User: The target is a DOPA 4,5-dioxygenase family protein from Alphaproteobacteria.

Target sequence: MNTPLVDRKPIDIAEIHSYHAHIYYEVGRTRADAELLRSWIAERFLVQLGAWHDEFVGPHSRSMYQVAFTPDLFPSFAPWLMLNRQGLAVLVHPNTDSPYEDHSAHALWLGEILPVRLNDLPKSIRAIGESHRAIVPNTAPHLN

Starting minibinder sequence: MTFAQLQLRADQEFLDQDPGPEGREAYRRIRELLERFRASGDPEEQRRALEEAERILREYERRR

Folding the sequences together gives this model.
Amino acid sequence: MNTPLVDRKPIDIAEIHSYHAHIYYEVGRTRADAELLRSWIAERFLVQLGAWHDEFVGPHSRSMYQVAFTPDLFPSFAPWLMLNRQGLAVLVHPNTDSPYEDHSAHALWLGEILPVRLNDLPKSIRAIGESHRAIVPNTAPHLN
Amino acid sequence: MTFAQLQLRADQEFLDQDPGPEGREAYRRIRELLERFRASGDPEEQRRALEEAERILREYERRR
Repeated sequence: MNTPLVDRKPIDIAEIHSYHAHIYYEVGRTRADAELLRSWIAERFLVQLGAWHDEFVGPHSRSMYQVAFTPDLFPSFAPWLMLNRQGLAVLVHPNTDSPYEDHSAHALWLGEILPVRLNDLPKSIRAIGESHRAIVPNTAPHLN
Repeated sequence: MTFAQLQLRADQEFLDQDPGPEGREAYRRIRELLERFRASGDPEEQRRALEEAERILREYERRR
């Protein structure tokens, strides 16, 4: 049952703690493109680059690496990805109390939209007694 | 810990950052155990999987 229209209120943008960008690739086909993109990101943005995950991890159904970043970088980094993603599918999402919603209703896809296994994601991290961790940019990630 | 807590905390510890080779191996093992939990219909197998995954996670947290 949906909340009646007259009672709906916008979610406060302050609910966004940080963002993730997931850079998707295929090991036998586009990993070199993902390597180039990763090196460009590392040279230009103070972000937290996650490891290469050639095997599928978390809710993701394709190889990827993750980029975690603070909200102040969104206005520069997200448009930069629009121009420079090298044809790779990219999921950009906020990190709010609901990873489930962040990967579905709140998602911003660049390029191909890929399936996400939402059943693996909690609907509220507060409800399970957890919280977000701070973003700690890395300046010497493994580029390849 | 519950399945949901373990999955979230493992992702925060190992997916949101580059934890190095030891950390990537720990994450791989935890992910395998959580998949075993999800696929199993045997409560005892499920319990053992969560206990082992929690042990791996807490061991890594203790050392960092």

Expert: Structures and effects on binding here are all computed, judged from predicted interfaces rather than measured.

User: What does Ala4 to His do in the binder's first helix?

Expert: Predicted affinity rises. The starting binder has no reliable placement, whereas His4 hydrogen-bonds to the backbone of the target's Asn119 and rests against its Leu121 and Pro122. A ring that can both bond and pack probably supplies an anchor. This becomes the parent sequence.

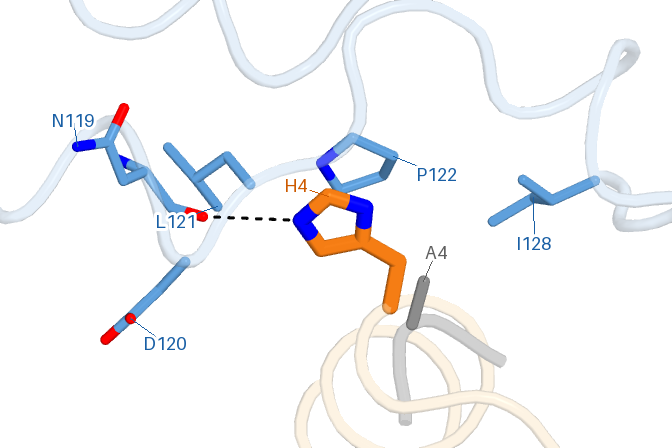
Ala4 to His near the target's Asn119, Leu121 and Pro122, with the old side chain gray, the new one orange and target residues blue. Only one of the repeated predictions is pictured each time, with dashes for its possible hydrogen bonds; the text goes by what most predictions agree on, which may be fewer bonds.

User: And Arg28 to Val with Glu35 to Met, in the second helix?

Expert: The modelled interaction gets much weaker. In the parent, Arg28 lies against the target's Phe56 and Glu35 forms a salt bridge with its Arg117. With both replaced, the binder's position becomes uncertain, and neither swap can be blamed individually.

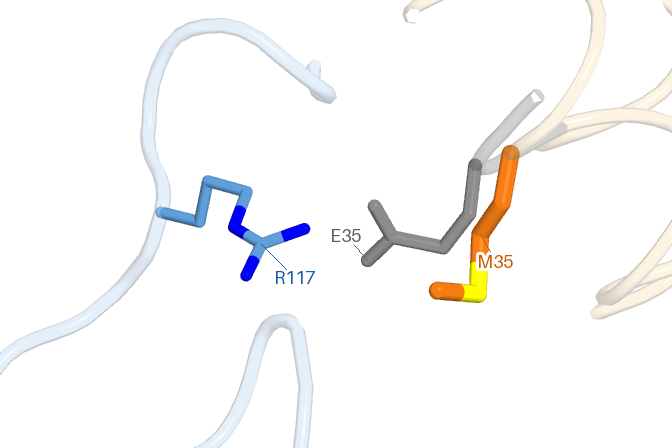
Glu35 to Met beside the target's Arg117.

User: What about Gln7 to Phe with Glu35 to Ser?

Expert: Predicted affinity rises sharply. Gln7 meets only the target's Asp120, while Phe7 also covers Gly58, Pro59 and Leu121, plausibly bridging two target loops. Ser35 gives up the salt bridge, and the binder's Leu15 and Tyr27 gain contact with the target's Val57. Both swaps stay, with the credit shared.

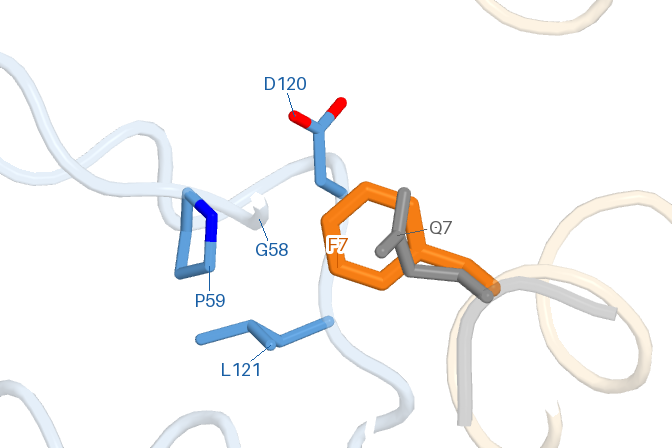
Gln7 to Phe among the target's Gly58, Pro59, Asp120 and Leu121.

User: What happens with Phe7 to Leu?

Expert: The modelled interaction gets far weaker, and the binder no longer docks convincingly. Leucine is hydrophobic too, so the patch around the target's Pro59 and Leu121 seems to need a broad, flat ring. Phe7 stays.

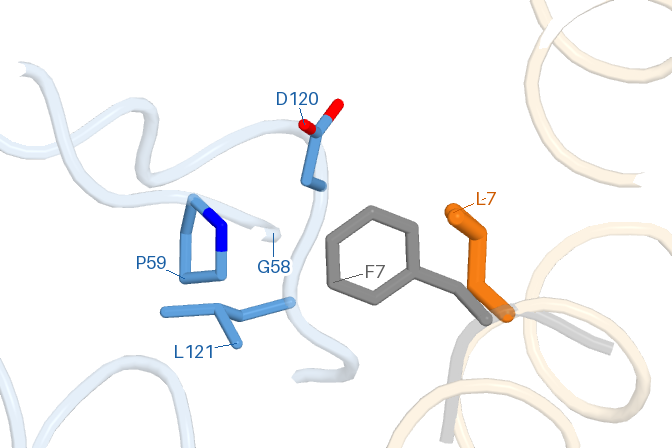
Phe7 to Leu near the target's Pro59 and Leu121.

User: How does Gln5 to Leu fare?

Expert: Predicted affinity falls steeply. Leu5 touches the target's Ile128 and Glu130 but cannot make glutamine's hydrogen bond to the Ile128 backbone. The binder's Phe7, Gln12 and Glu13 also lose contacts, suggesting that this bond helps position the first helix.

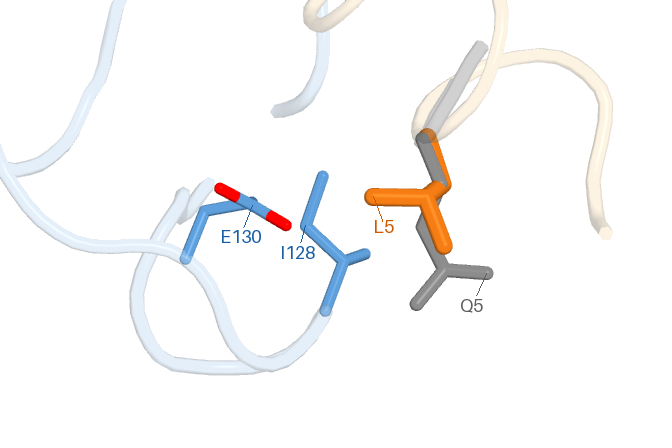
Gln5 to Leu beside the target's Ile128 and Glu130.

User: And Glu13 to Leu with Arg31 to Lys?

Expert: This design has a weaker modelled interaction. Leu13 only grazes the target's Arg133, where glutamate forms a salt bridge. Lys31 trades arginine's salt bridge with the target's Glu55, and its packing on Val57, for a hydrogen bond to the Phe56 backbone. Either lost charge pair could matter.

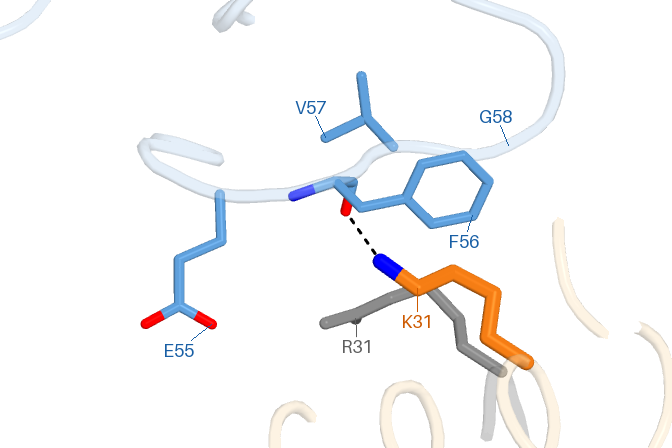
Arg31 to Lys near the target's Glu55, Phe56 and Val57.

User: What about Leu8 to Trp with Gln12 to Arg?

Expert: Predicted affinity rises. Trp8 keeps leucine's contacts with the target's Ile125 and Glu130 and reaches Pro99 and His132, probably filling that surface better. Arg12 still lies against the target's Arg133 but drops glutamine's bond to the Ser131 backbone. The pair joins the parent sequence, their separate effects unknown.

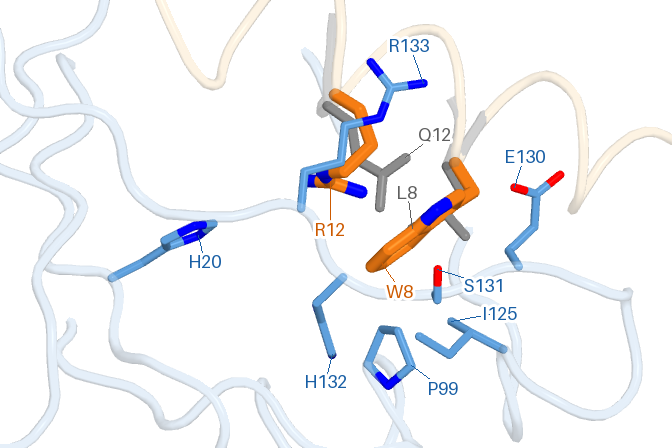
Leu8 to Trp and Gln12 to Arg near the target's Pro99, Ile125, His132 and Arg133.

User: What does Leu15 to Thr do at the end of that helix?

Expert: The modelled interaction gets stronger. Leucine packs against the target's His53, Val57 and Met64. Threonine instead hydrogen-bonds to His53, touches Gln66 and pairs its backbone with that of Ala51. The binder's Phe14 gains a backbone bond to the target's His53, and Asp16 a salt bridge with its Arg133. A small polar residue apparently lets this stretch settle into place, and Thr15 is kept.

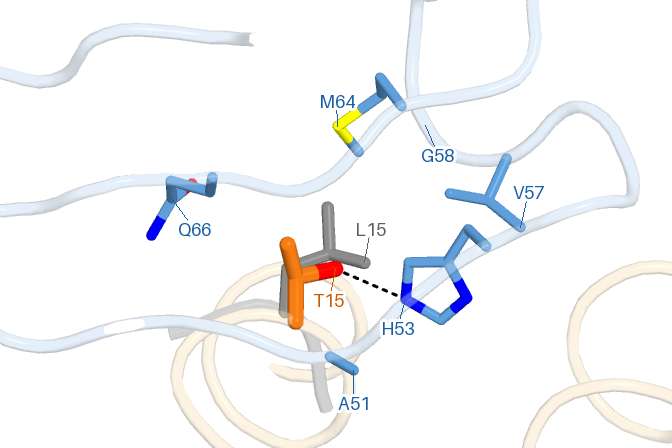
Leu15 to Thr near the target's Ala51, His53 and Gln66.

User: And Phe3 to Tyr with Pro19 to Leu?

Expert: Predicted affinity falls a long way. Tyr3 adds a hydrogen bond to the target's Asp120, and Leu19, in the binder's loop, sits closer against the target's Ala51. However, Thr15 loses its bonds to Ala51 and His53, which may outweigh those gains.

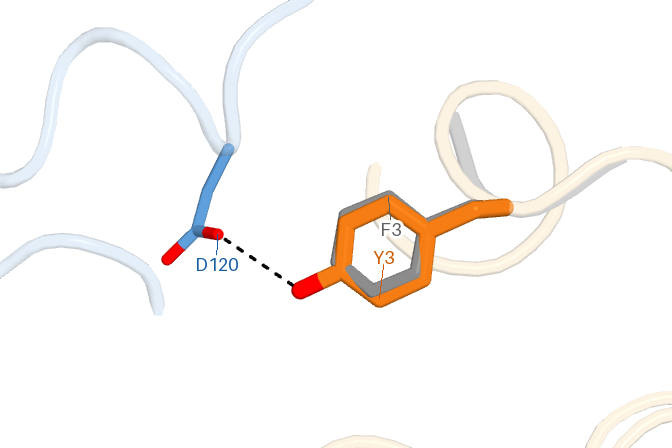
Phe3 to Tyr beside the target's Asp120.

User: How about Asp18 to Pro, in that loop?

Expert: The modelled interaction gets much weaker. Aspartate only brushes the target's Ala51, while proline packs against Gly50 and Ala51, but the binder's Asp16 loses its salt bridge with the target's Arg133. Proline's restricted backbone may distort the loop.

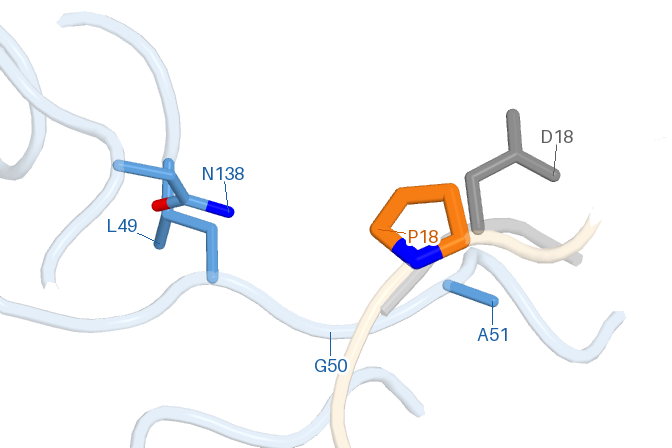
Asp18 to Pro near the target's Gly50 and Ala51.

User: What happens with Asp16 to Trp?

Expert: Predicted affinity falls sharply. Asp16 bonds to the target's Gln48, Gln66 and Arg133, whereas tryptophan leans on its His20, Ala68 and Ile135. The binder's Phe14 and Thr15 lose their hydrogen bonds too, and a new salt bridge from Arg12 to the target's Glu130 does not compensate. A compact acid seems to fit this polar site better.

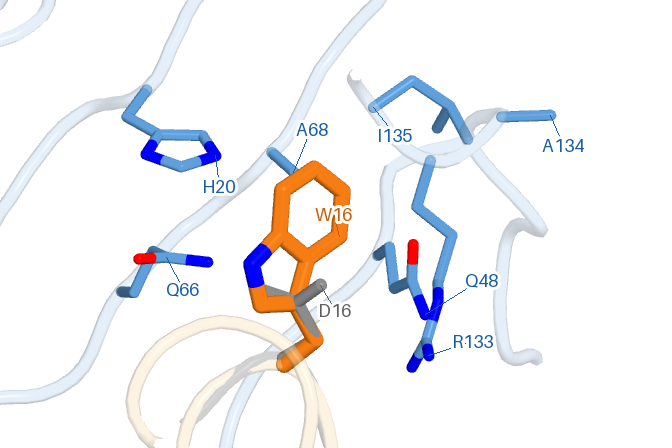
Asp16 to Trp near the target's His20, Gln66, Arg133 and Ile135.

User: And Asp18 to Pro with Leu33 to Asn?

Expert: The modelled interaction is far weaker. The binder's position 33 makes no consistent target contact either way. Pro18 again meets the target's Gly50 and Ala51, while the binder's Phe14 and Thr15 lose their hydrogen bonds. Since proline alone is costly, the asparagine's effect is unclear.

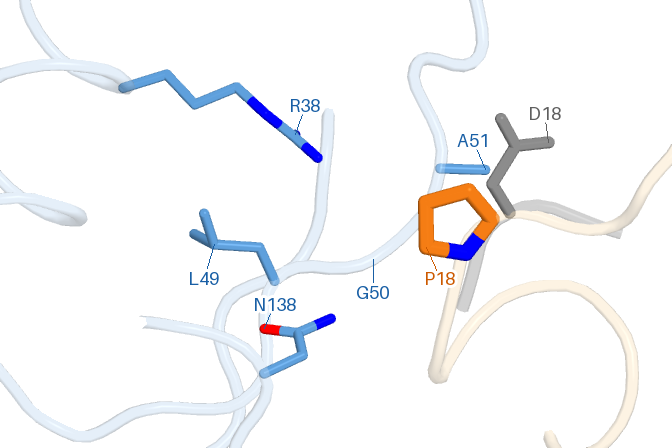
Asp18 to Pro near the target's Leu49, Gly50 and Ala51.

User: What about Phe3 to Tyr with Asp18 to Pro?

Expert: Predicted affinity falls heavily. Tyr3 bonds to the target's Asp120 in place of packing on it, and Pro18 sits as before. The binder's Thr15 loses its hydrogen bonds, and Phe7 its contact with the target's Leu121. Tyrosine does not offset the proline.

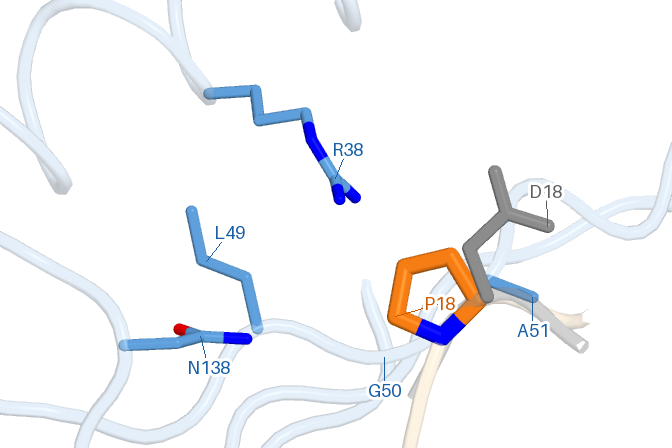
Asp18 to Pro beside the target's Gly50 and Ala51.

User: And Glu13 to Val with Asp18 to Pro?

Expert: Here the modelled interaction gets much weaker. Val13 cannot form a salt bridge with the target's Arg133, and the binder's Asp16 loses its own, leaving that arginine without either acid. With Pro18 present, valine's share is uncertain.

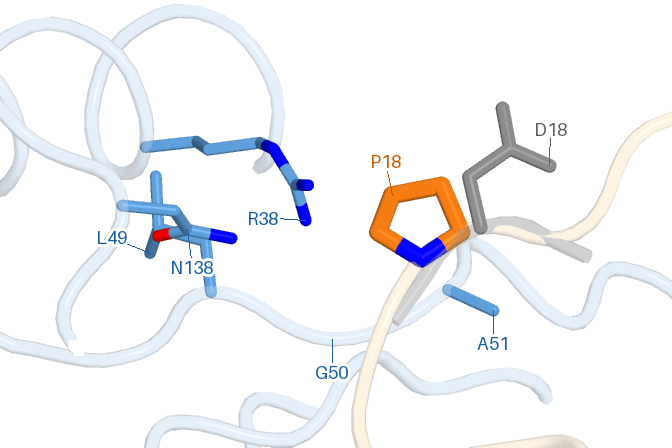
Asp18 to Pro near the target's Gly50, Ala51 and Asn138.

User: How does Arg12 to Ala with Phe14 to Met fare?

Expert: Predicted affinity falls steeply, and the binder shifts. Ala12 still touches the target's Arg133 but lacks the backbone bond Arg12 makes to it. Met14 packs against the target's Val57, His60, Met64 and Gln66, giving up Phe14's backbone bond to His53. New bonds form elsewhere but Thr15's disappear, so the shifted arrangement seems a poorer fit.

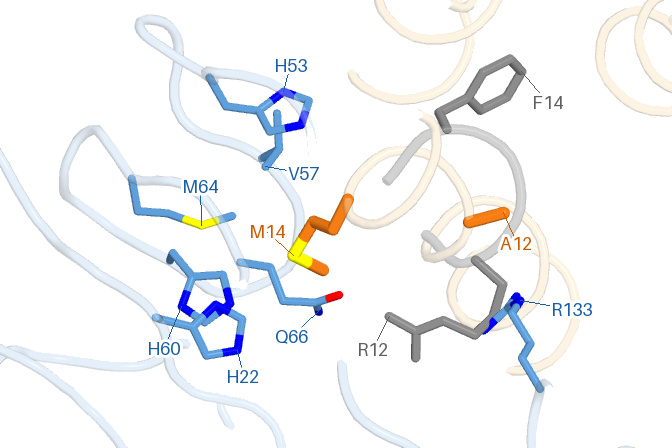
Arg12 to Ala and Phe14 to Met near the target's His53, Met64 and Arg133, with the old binder overlaid on the new pose.

User: What does Pro19 to Leu do alone?

Expert: The modelled interaction gets far weaker. Neither residue does more than skim the target near Ala51, yet the binder's Thr15 loses hold of the target's His53, and Asp16 of its Arg133. Pro19 probably shapes the loop that presents them. This swap could also account for the drop seen alongside Tyr3.

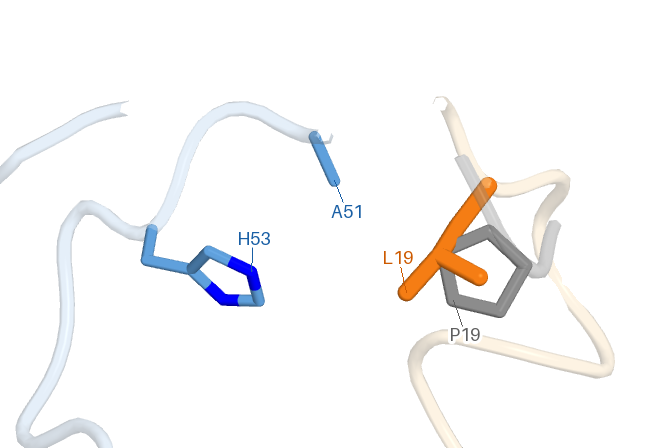
Pro19 to Leu near the target's Ala51 and His53.

User: And Gln46 to Lys, in the third helix?

Expert: Predicted affinity is essentially unchanged. Neither side chain has a lasting contact with the target, so the added charge likely has little to act on. The parent sequence keeps Gln46.

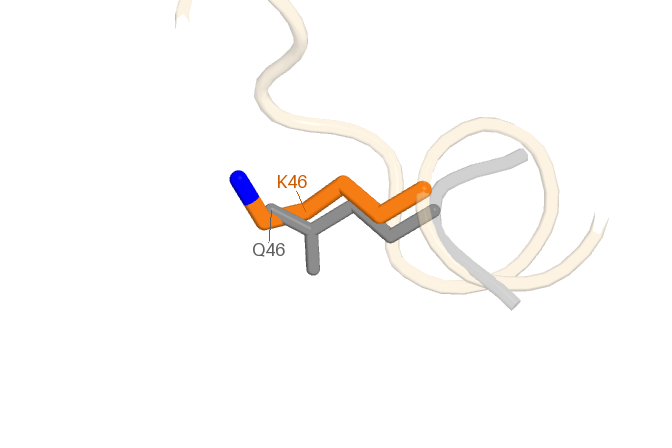
Gln46 to Lys, with no target residue close enough to draw.

User: What about Gln5 to Arg with Phe7 to Gln?

Expert: The modelled interaction gets much weaker. Arg5 keeps the bond to the target's Ile128 backbone, adding one to Gly129 and a salt bridge with Glu130. Gln7, however, scarcely reaches the target's Asp120, and the binder's Phe3 and His4 lose contacts. Given the result with Leu7, the missing ring is the likelier cause.

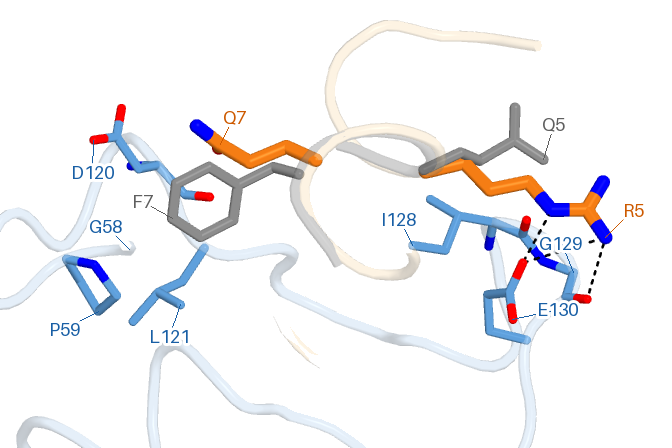
Gln5 to Arg and Phe7 to Gln near the target's Pro59, Asp120, Ile128 and Glu130.

User: Which design is best overall?

Expert: The parent sequence carrying His4, Phe7, Trp8, Arg12, Thr15 and Ser35. It has a confidently modelled interface and much higher predicted affinity than the start.

Final sequence: MTFHQLFWRADREFTDQDPGPEGREAYRRIRELLSRFRASGDPEEQRRALEEAERILREYERRR

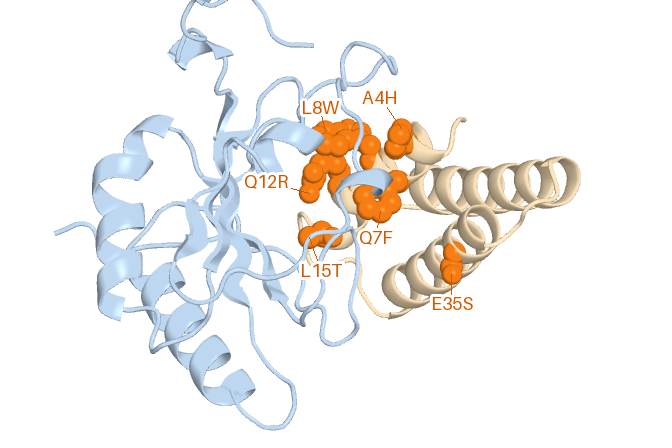
The final complex, with the target pale blue, the binder pale orange and the changed side chains as orange spheres.

User: What does this target want from a binder?

Expert: The predictions favor a first helix with an aromatic ring at position 7, over the target's Pro59 and Leu121, and probably a large ring at 8, against its Pro99, Ile125 and His132. Beside these, the binder's His4 and Gln5 provide hydrogen bonds to the target's backbone at Asn119 and Ile128.

Farther along, they favor a small hydrogen-bonding residue at 15 for the target's Ala51 and His53, and acids at 16 and probably 13 for its Arg133. From the second helix, Tyr27 and Arg31 cover the target's Val57, with Arg31 also pairing with Glu55.

They disfavor replacing the ring at 7, leucine at 5, bulk at 16, adding proline at 18 and replacing it at 19. Extra local packing repeatedly comes with lower predicted affinity when the bonds made by binder positions 14 to 16 are disturbed.